Biochemist: The starting design is a 91-residue minibinder against a bacterial hydrogenase formation chaperone of the HypC/HybG/HupF family.

The target is: MCVAVPGKIVAIDESLMATVDFGGSSRDVSVSLLNSPAVGDYVIVHAGFALHKVDPKEAEQTIELMASILNEPSRPE

The binder is: MRELVLLMGRVLQGKGNRILRRAGNRLERMAEHAGKMEILRAIEEAERIAREEGDEFAADTLIILRRAFENYIADGNDERLRKAIEALARQ

The predicted pose of the binder on its target:
């Protein structure tokens, strides 16, 4: 299930398809909805598309918060 | 613009979803004569119907298409719209 955790763009191709890293897993995501997408940008993803860029400081805070909550031994869904 | 609207319609028709098929059919009929705002309103109406019926797949698809078309209205970037439509087709 996709969540509101930001992902980091690690690669973009000519078709505006990007590889987005969500802290241990990567997904192919279209960045065609963004203005000036770049490697290193943090984005919120929905339905396979990056909808918004997120401020890097806010993104890192969110990732750290979610990591602290989700660092439990088992989280079945 | 006509060609891109036809492409939007075809992509929606190919999703195997009743709401998206109806929206795609409408877009194809509108492609010849409709302006940008008429196309946007048609997408918005289909999105509203999908939400009212609780069809999350259709609603998500139409949200993406609406955002792509709003960007197109703002800057006229055919290439970016085409790439968004092509990415949506792969979904």
């Amino acid at each position: 299930m996709c969540v509101a955790v930001p992902g980091k763009i690690v690669a973009i191709d000519e078709s505006l398809m990007a590889t987005v890293d969500f802290g241990g897993s990567s997904r192919d995501v279209s960045v065609s909805l963004l203005n000036s997408p770049a490697v290193g940008d943090y984005v919120i993803v929905h339905a396979g598309f990056a909808l918004h860029k997120v401020d890097p400081k806010e993104a890192e805070q969110t990732i750290e918060l979610m990591a602290s909550i989700l660092n439990e031994p088992s989280r079945p869904e | 613009m006509r060609e891109l609207v036809l492409l939007m319609g075809r992509v929606l028709q190919g999703k195997g979803n009743r709401i998206l098929r109806r929206a795609g059919n409408r877009l194809e009929r509108m492609a010849e004569h409709a302006g940008k705002m008429e196309i946007l309103r048609a997408i918005e109406e289909a999105e509203r119907i999908a939400r009212e019926e609780g069809d999350e797949f259709a609603a998500d698809t139409l949200i993406i298409l609406r955002r792509a078309f709003e960007n197109y209205i703002a800057d006229g970037n055919d290439e970016r719209l085409r790439k968004a439509i092509e990415a949506l087709a792969r979904q």

How does it sit?

Structural biologist: Everything I say about structures and binding is computed, not measured. On binder helix 4, Asp60 hydrogen-bonds to target His46, Ile64 rests against target Leu33 and Phe49, and Arg67 and Asn71 hydrogen-bond to the target backbone at Leu51 and Leu33, respectively. On helix 5, Arg80 meets target Ser32 and Asn35, while Lys83 reaches target Glu14, Ser15 and Leu16. Binder Ala87, Leu88 and the loop residue Gln91 gather around target Phe49.

Biochemist: Call the best design so far the parent sequence. What does R67K+R80E+R90D do to it?

Structural biologist: Predicted binding is weaker, with no reliable placement of the binder. Arg67 and Arg80 both supply hydrogen bonds in the parent, whereas Arg90 only grazes target Met17. Shortening one donor and reversing the other's charge could hurt, but the swaps aren't separated.

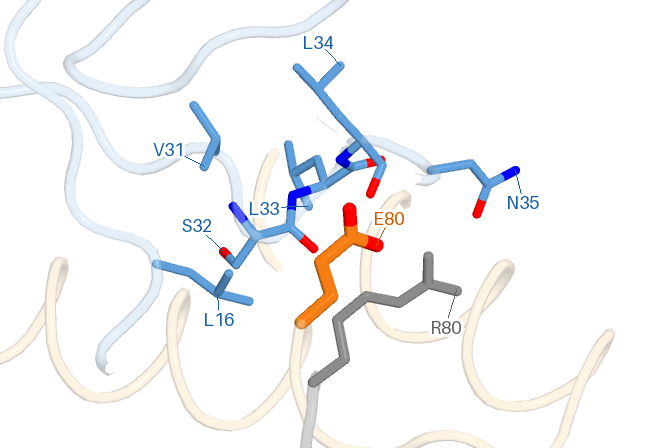
R80E is overlaid on the parent's pose, with the old side chain gray, the new one orange, and target residues including Ser32 and Asn35 blue. Throughout, dashed lines are the polar contacts of just the one model drawn; the text goes by what most predictions agree on, which may be fewer bonds.

Biochemist: And D60Q+R80Y+K83H?

Structural biologist: The modelled interface deteriorates sharply. Each swap replaces a hydrogen-bonding residue, whose partners are target His46, Asn35 and the Glu14 backbone. The mutant's position is too uncertain to describe new contacts.

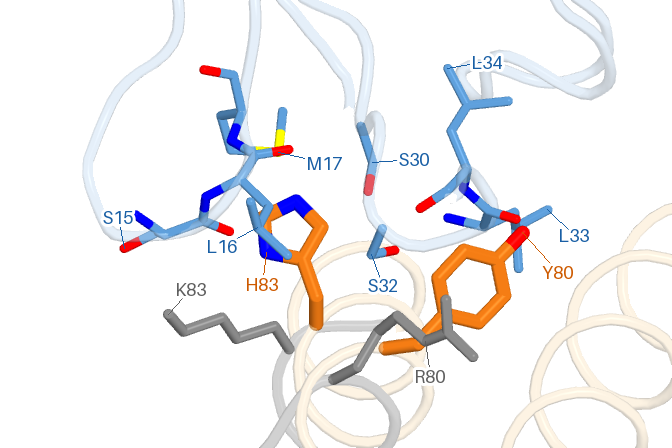
R80Y and K83H are laid onto the parent's pose near target Ser15, Leu16 and Ser32.

Biochemist: What about R80W+K83W+R90M?

Structural biologist: Predicted binding is far weaker, and no convincing complex emerges. Helix 5 trades three positive charges for large hydrophobic groups. Tryptophans may fit poorly against the target loops where Arg80 and Lys83 make hydrogen bonds, though no single swap can be blamed.

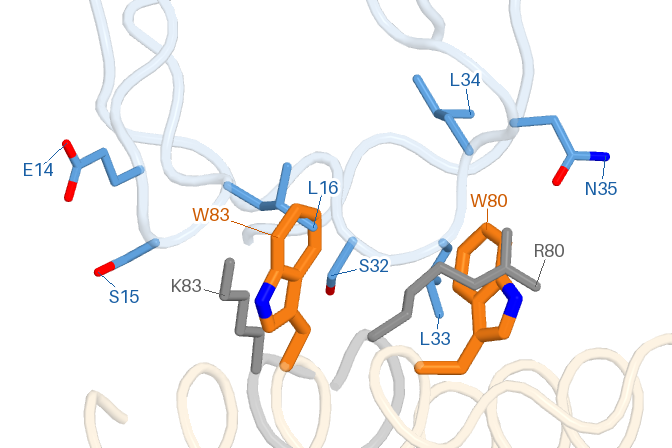
K83W and R80W are superimposed on the parent's pose beside target Glu14, Leu16 and Asn35.

Biochemist: How does N71I fare alone?

Structural biologist: It greatly reduces predicted binding and leaves the docking unresolved. Isoleucine's side chain cannot reproduce the asparagine's hydrogen bond to the target Leu33 backbone, which suggests that this polar contact helps position helix 4.

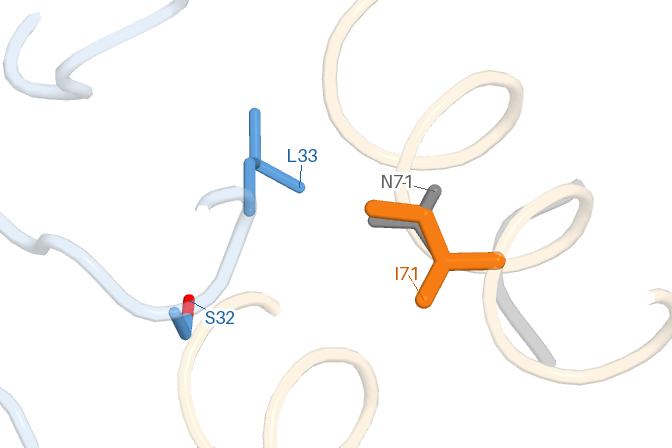
N71I is shown on the parent's pose with target Ser32 and Leu33.

Biochemist: What happens with A84Q?

Structural biologist: Predicted binding is much weaker. Ala84, on helix 5, only brushes target Ser32 and Phe49, but slight contact needn't mean spare room. Glutamine may crowd the interface, although there is no dependable structure to confirm that.

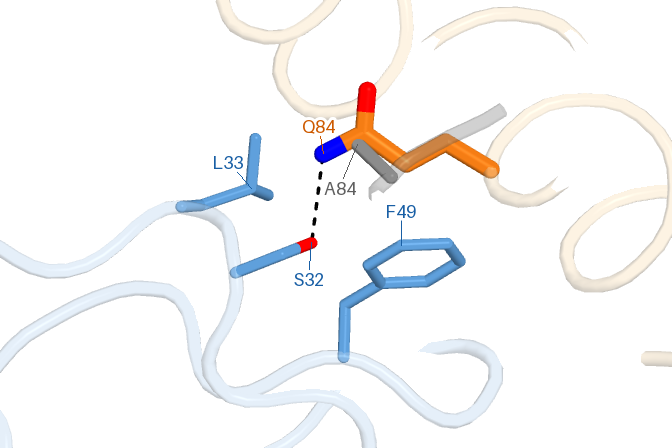
A84Q appears with target Ser32, Leu33 and Phe49.

Biochemist: And A87R?

Structural biologist: Predicted binding is reduced, and the binder has no clear placement. Ala87 lies against target Phe49, and a long, charged side chain may be hard to accommodate there. The start remains the parent sequence.

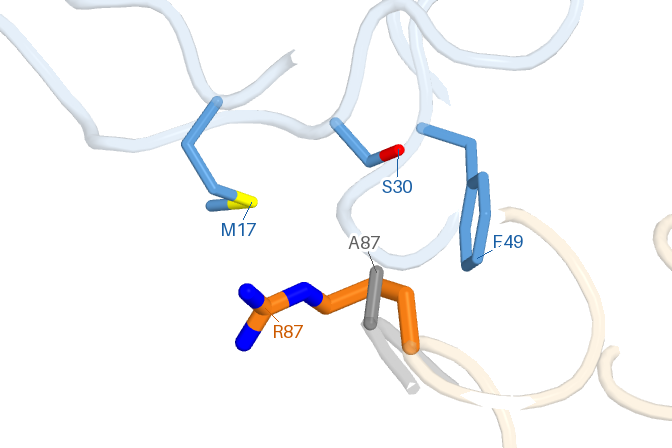
A87R is drawn beside target Met17, Ser30 and Phe49.

Biochemist: What does R67Y do?

Structural biologist: Predicted binding is far stronger, so this becomes the parent sequence. Arginine touches target Leu33 and bonds to the Leu51 backbone; tyrosine instead lies against Leu51, plausibly a good hydrophobic partner for its ring. Elsewhere, binder Asp60 and Ile64 gain contact with target Ala47, and binder Ala84 with target Ser32, while Lys83 lets go of target Glu14 and Ser15. The benefit may partly reflect that wider adjustment.

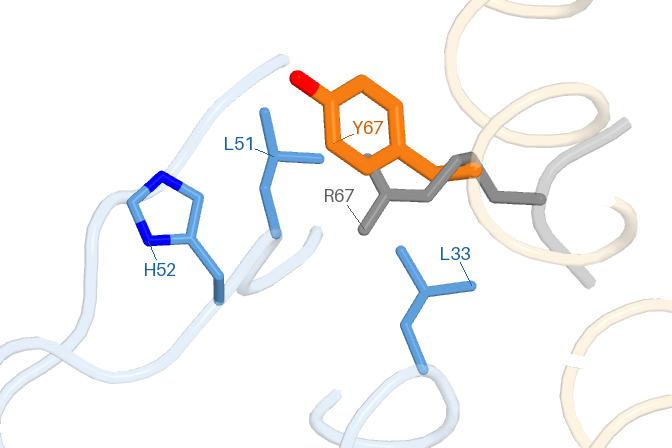
R67Y is shown with target Leu33, Leu51 and His52.

Biochemist: On that background, what about D60M+A84Q+L88F?

Structural biologist: The modelled interface deteriorates badly, with no trustworthy arrangement. Methionine gives up Asp60's hydrogen bond to target His46, and larger side chains replace those facing target Ser32 and Phe49. A84Q is harmful alone in the starting design, but all three could contribute here.

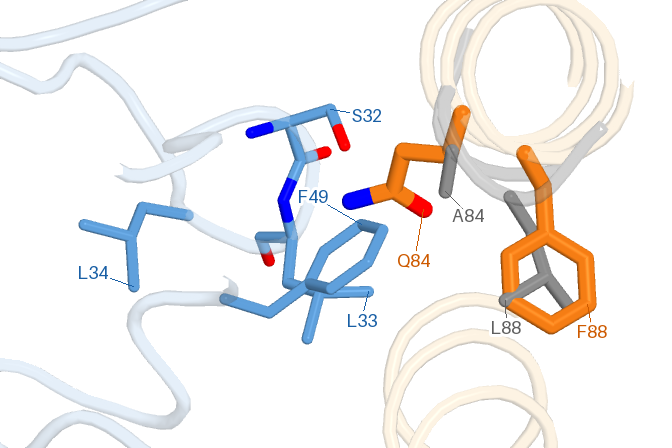
A84Q and L88F are overlaid on the parent's pose near target Ser32, Leu33 and Phe49.

Biochemist: And K83L?

Structural biologist: This mutant has weaker predicted binding. Lys83 rests on target Leu16, whereas leucine only skims Leu16 and Ser32. In this background, the shorter side chain apparently doesn't reach far enough for its hydrophobicity to help.

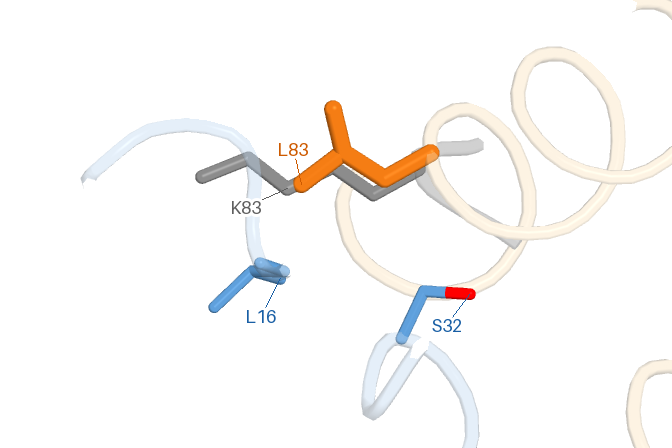
K83L appears beside target Leu16 and Ser32.

Biochemist: How about D60K?

Structural biologist: Predicted binding falls steeply, and the complex is poorly defined. Asp60 hydrogen-bonds to target His46 and touches Ala47. A short, acidic acceptor probably suits that histidine better than a long, positive donor.

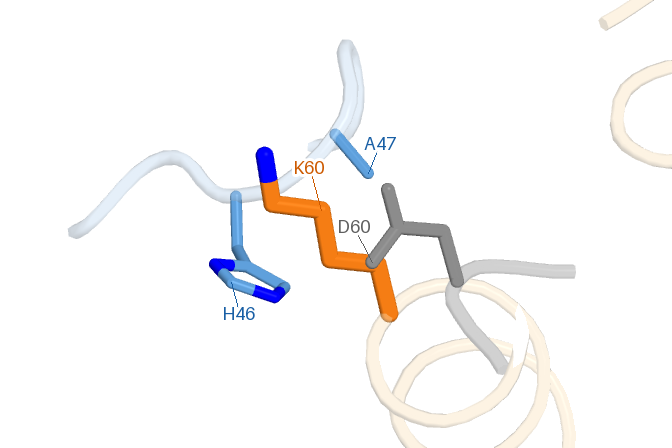
D60K is drawn with target His46 and Ala47.

Biochemist: What comes of I64L+Y67E+D75L?

Structural biologist: Much weaker predicted binding, without a credible docking. In the parent, Ile64 fits against target Leu33, Ala47 and Phe49, Tyr67 covers target Leu51, and Asp75 has no consistent partner. Putting a carboxylate beside Leu51 could be costly, as could changing the branching at binder position 64, but the effects are entangled.

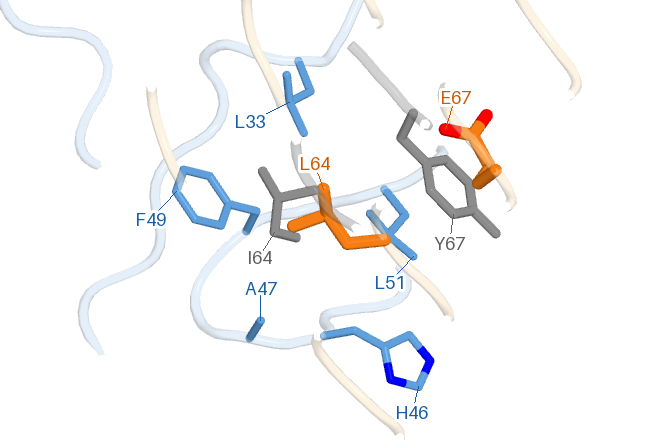
I64L and Y67E are shown among target Leu33, Ala47, Phe49 and Leu51.

Biochemist: What does N71H give?

Structural biologist: Predicted binding is greatly reduced. The asparagine's bond to the target Leu33 backbone disappears, yet histidine touches Leu33 and bonds to the target Leu51 backbone, and binder Ala84 also gains contact with Leu33. Those contacts don't readily explain so large a loss. Together with N71I, it suggests that asparagine's particular geometry matters.

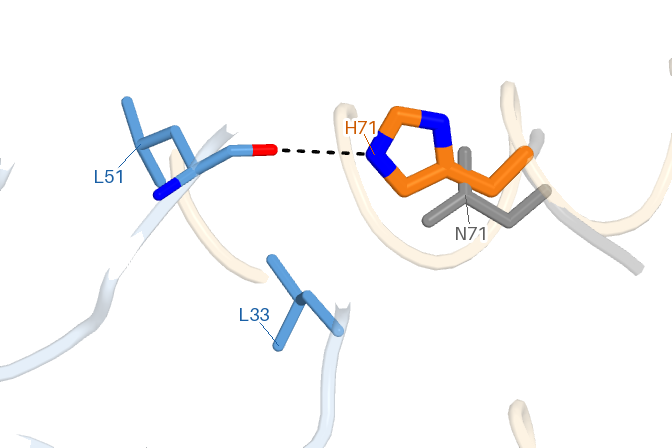
N71H appears with target Leu33 and Leu51.

Biochemist: And R80Q?

Structural biologist: Predicted binding is far weaker, and the placement becomes uncertain. In this parent, Arg80 only grazes the target loop from Ser32 to Asn35, so direct contacts explain little. Its charge or reach may be what glutamine lacks.

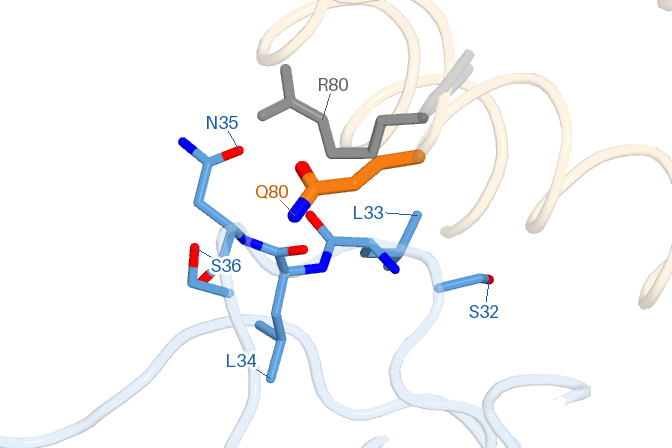
R80Q is laid onto the parent's pose alongside target Ser32 through Ser36.

Biochemist: What about I64R?

Structural biologist: The modelled interface deteriorates severely, leaving no reliable contacts to inspect. Ile64 occupies a nonpolar patch formed by target Leu33, Ala47 and Phe49. Arginine would probably bury a charge there without a partner.

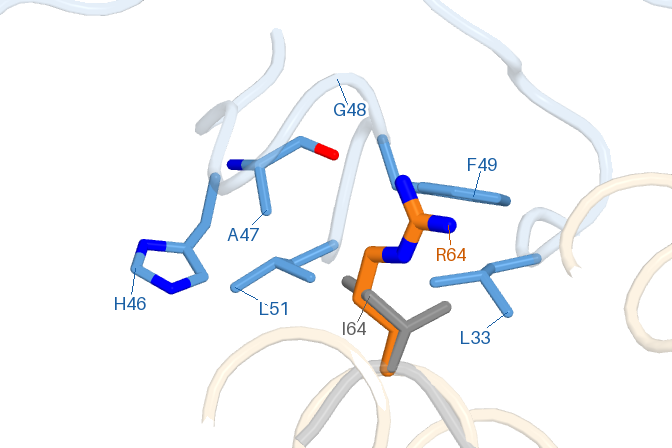
I64R is superimposed on the parent's pose among target Leu33, Ala47 and Phe49.

Biochemist: How does A84N+L88R+Q91Y compare?

Structural biologist: Predicted binding is much reduced, with no settled orientation. The mutant enlarges Ala84 beside target Ser32 and replaces two residues that touch target Phe49. Crowding and the loss of leucine's nonpolar surface are both possible causes. The parent sequence still carries only R67Y.

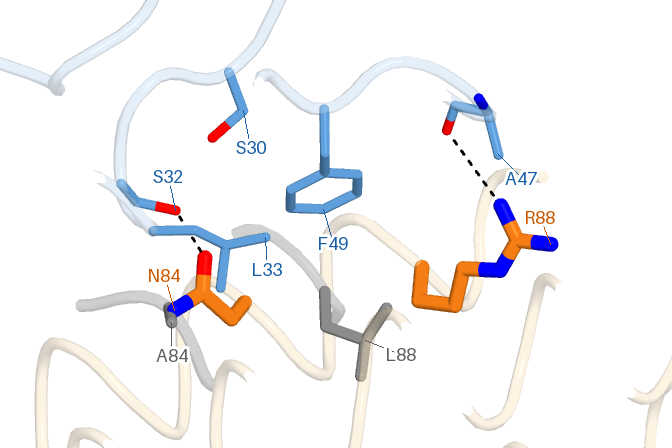
A84N and L88R are drawn near target Ser32, Leu33 and Phe49.

Biochemist: And Y67R+K83L+A87H?

Structural biologist: Predicted binding is improved, and all three swaps enter the parent sequence. Arg67 regains target Leu33 and its bond to the Leu51 backbone. Leu83 contacts target Ser15 as well as Leu16. His87 keeps alanine's contact with target Phe49, adds Leu16, Met17 and Ser30, and hydrogen-bonds to Ser30 and the Ser15 backbone. Binder Arg80 also engages target Ser32 and the Leu34 backbone. Meanwhile, binder Asp60 and Ile64 lose target Ala47, and Ile64 loses Leu33.

K83L alone is unfavorable beside Tyr67, and Y67R undoes an earlier gain, so these positions appear to depend on their context. The credit belongs to the combination.

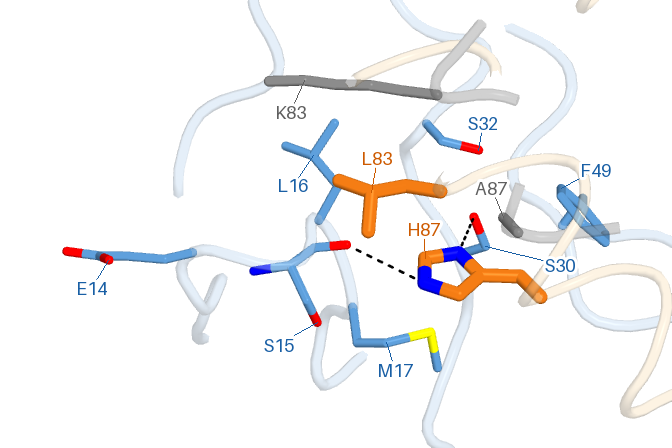
A87H and K83L are shown with target Ser15, Leu16, Met17, Ser30 and Phe49.

Biochemist: What happens with I63M?

Structural biologist: The modelled interface improves, and Met63 is carried forward. Ile63, on helix 4, has no persistent target contact, whereas methionine reaches target Leu51. Its longer, flexible side chain seems to extend the hydrophobic contact onto that strand.

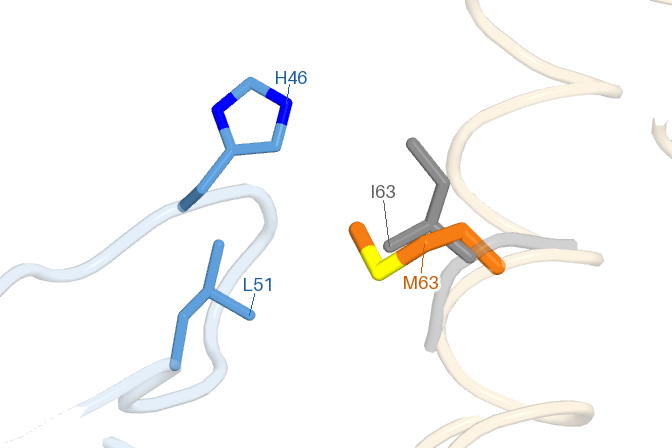
I63M appears beside target His46 and Leu51.

Biochemist: How about R67W?

Structural biologist: Predicted binding is weaker, so Arg67 stays. Tryptophan lies against target Leu33 and Leu51 but lacks arginine's backbone hydrogen bond. Tyrosine also lacks it and helps in the starting design, so that bond cannot be essential. Tryptophan's bulk or the changed surroundings, including binder Met63, may make the difference.

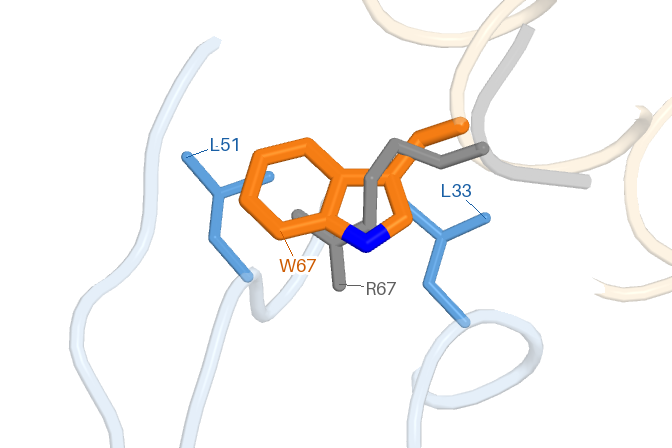
R67W is drawn with target Leu33 and Leu51.

Biochemist: And H87A?

Structural biologist: Predicted binding is essentially unchanged, and the parent sequence keeps His87. Alanine retains only the contact with target Phe49, giving up the hydrogen bonds and the wider packing. The contacts don't explain that tolerance, though the cost of stripping water from histidine might offset its interactions. This cautions against crediting His87 for the earlier combined gain.

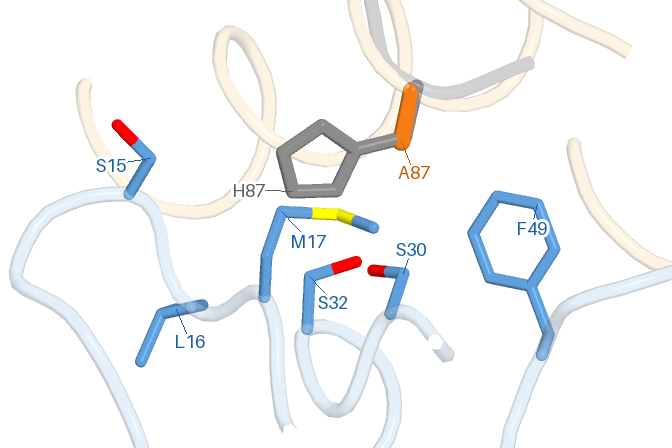
H87A is shown among target Ser15, Leu16, Met17, Ser30 and Phe49.

Biochemist: Which design is best overall?

Structural biologist: The one carrying I63M+K83L+A87H relative to the start. Its predicted binding is far stronger, and its interface is modelled with confidence.

Its sequence is: MRELVLLMGRVLQGKGNRILRRAGNRLERMAEHAGKMEILRAIEEAERIAREEGDEFAADTLMILRRAFENYIADGNDERLRLAIEHLARQ

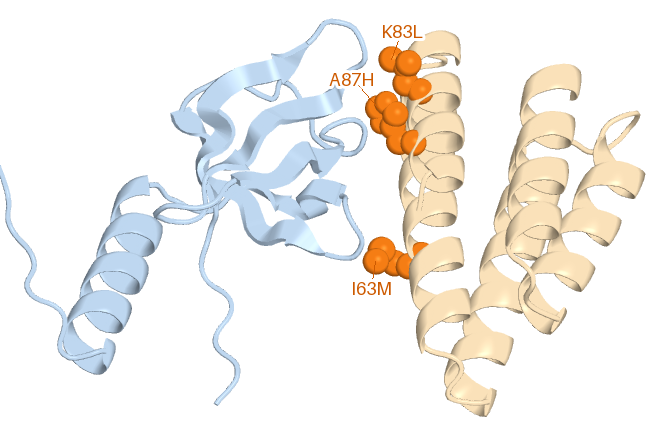
The whole final complex shows the target in pale blue and the binder in pale orange, with the side chains from I63M+K83L+A87H as orange spheres.

Biochemist: So what does this target want from a binder?

Structural biologist: The predictions favor nonpolar contact with the target's strand residues Phe49 and Leu51, flanked by well-placed hydrogen bonds. On the binder, that means methionine at 63, isoleucine at 64 and probably leucine at 88, which is changed only in combinations. The preferred polar residues are Asp60 for target His46, Asn71 for the target Leu33 backbone, and Arg80 for the target loop around Leu34 and Asn35.

Other binder positions depend on their surroundings. Position 67 can use arginine's hydrogen bond or tyrosine's packing, and Leu83 appears in the best design despite hurting as a lone swap. Position 87 accepts histidine or alanine, while 84 seems best kept small.

The predictions argue against lysine at 60, arginine at 64 or 87, tryptophan at 67, glutamine at 80 or 84, and isoleucine or histidine at 71, even where a replacement offers new contacts.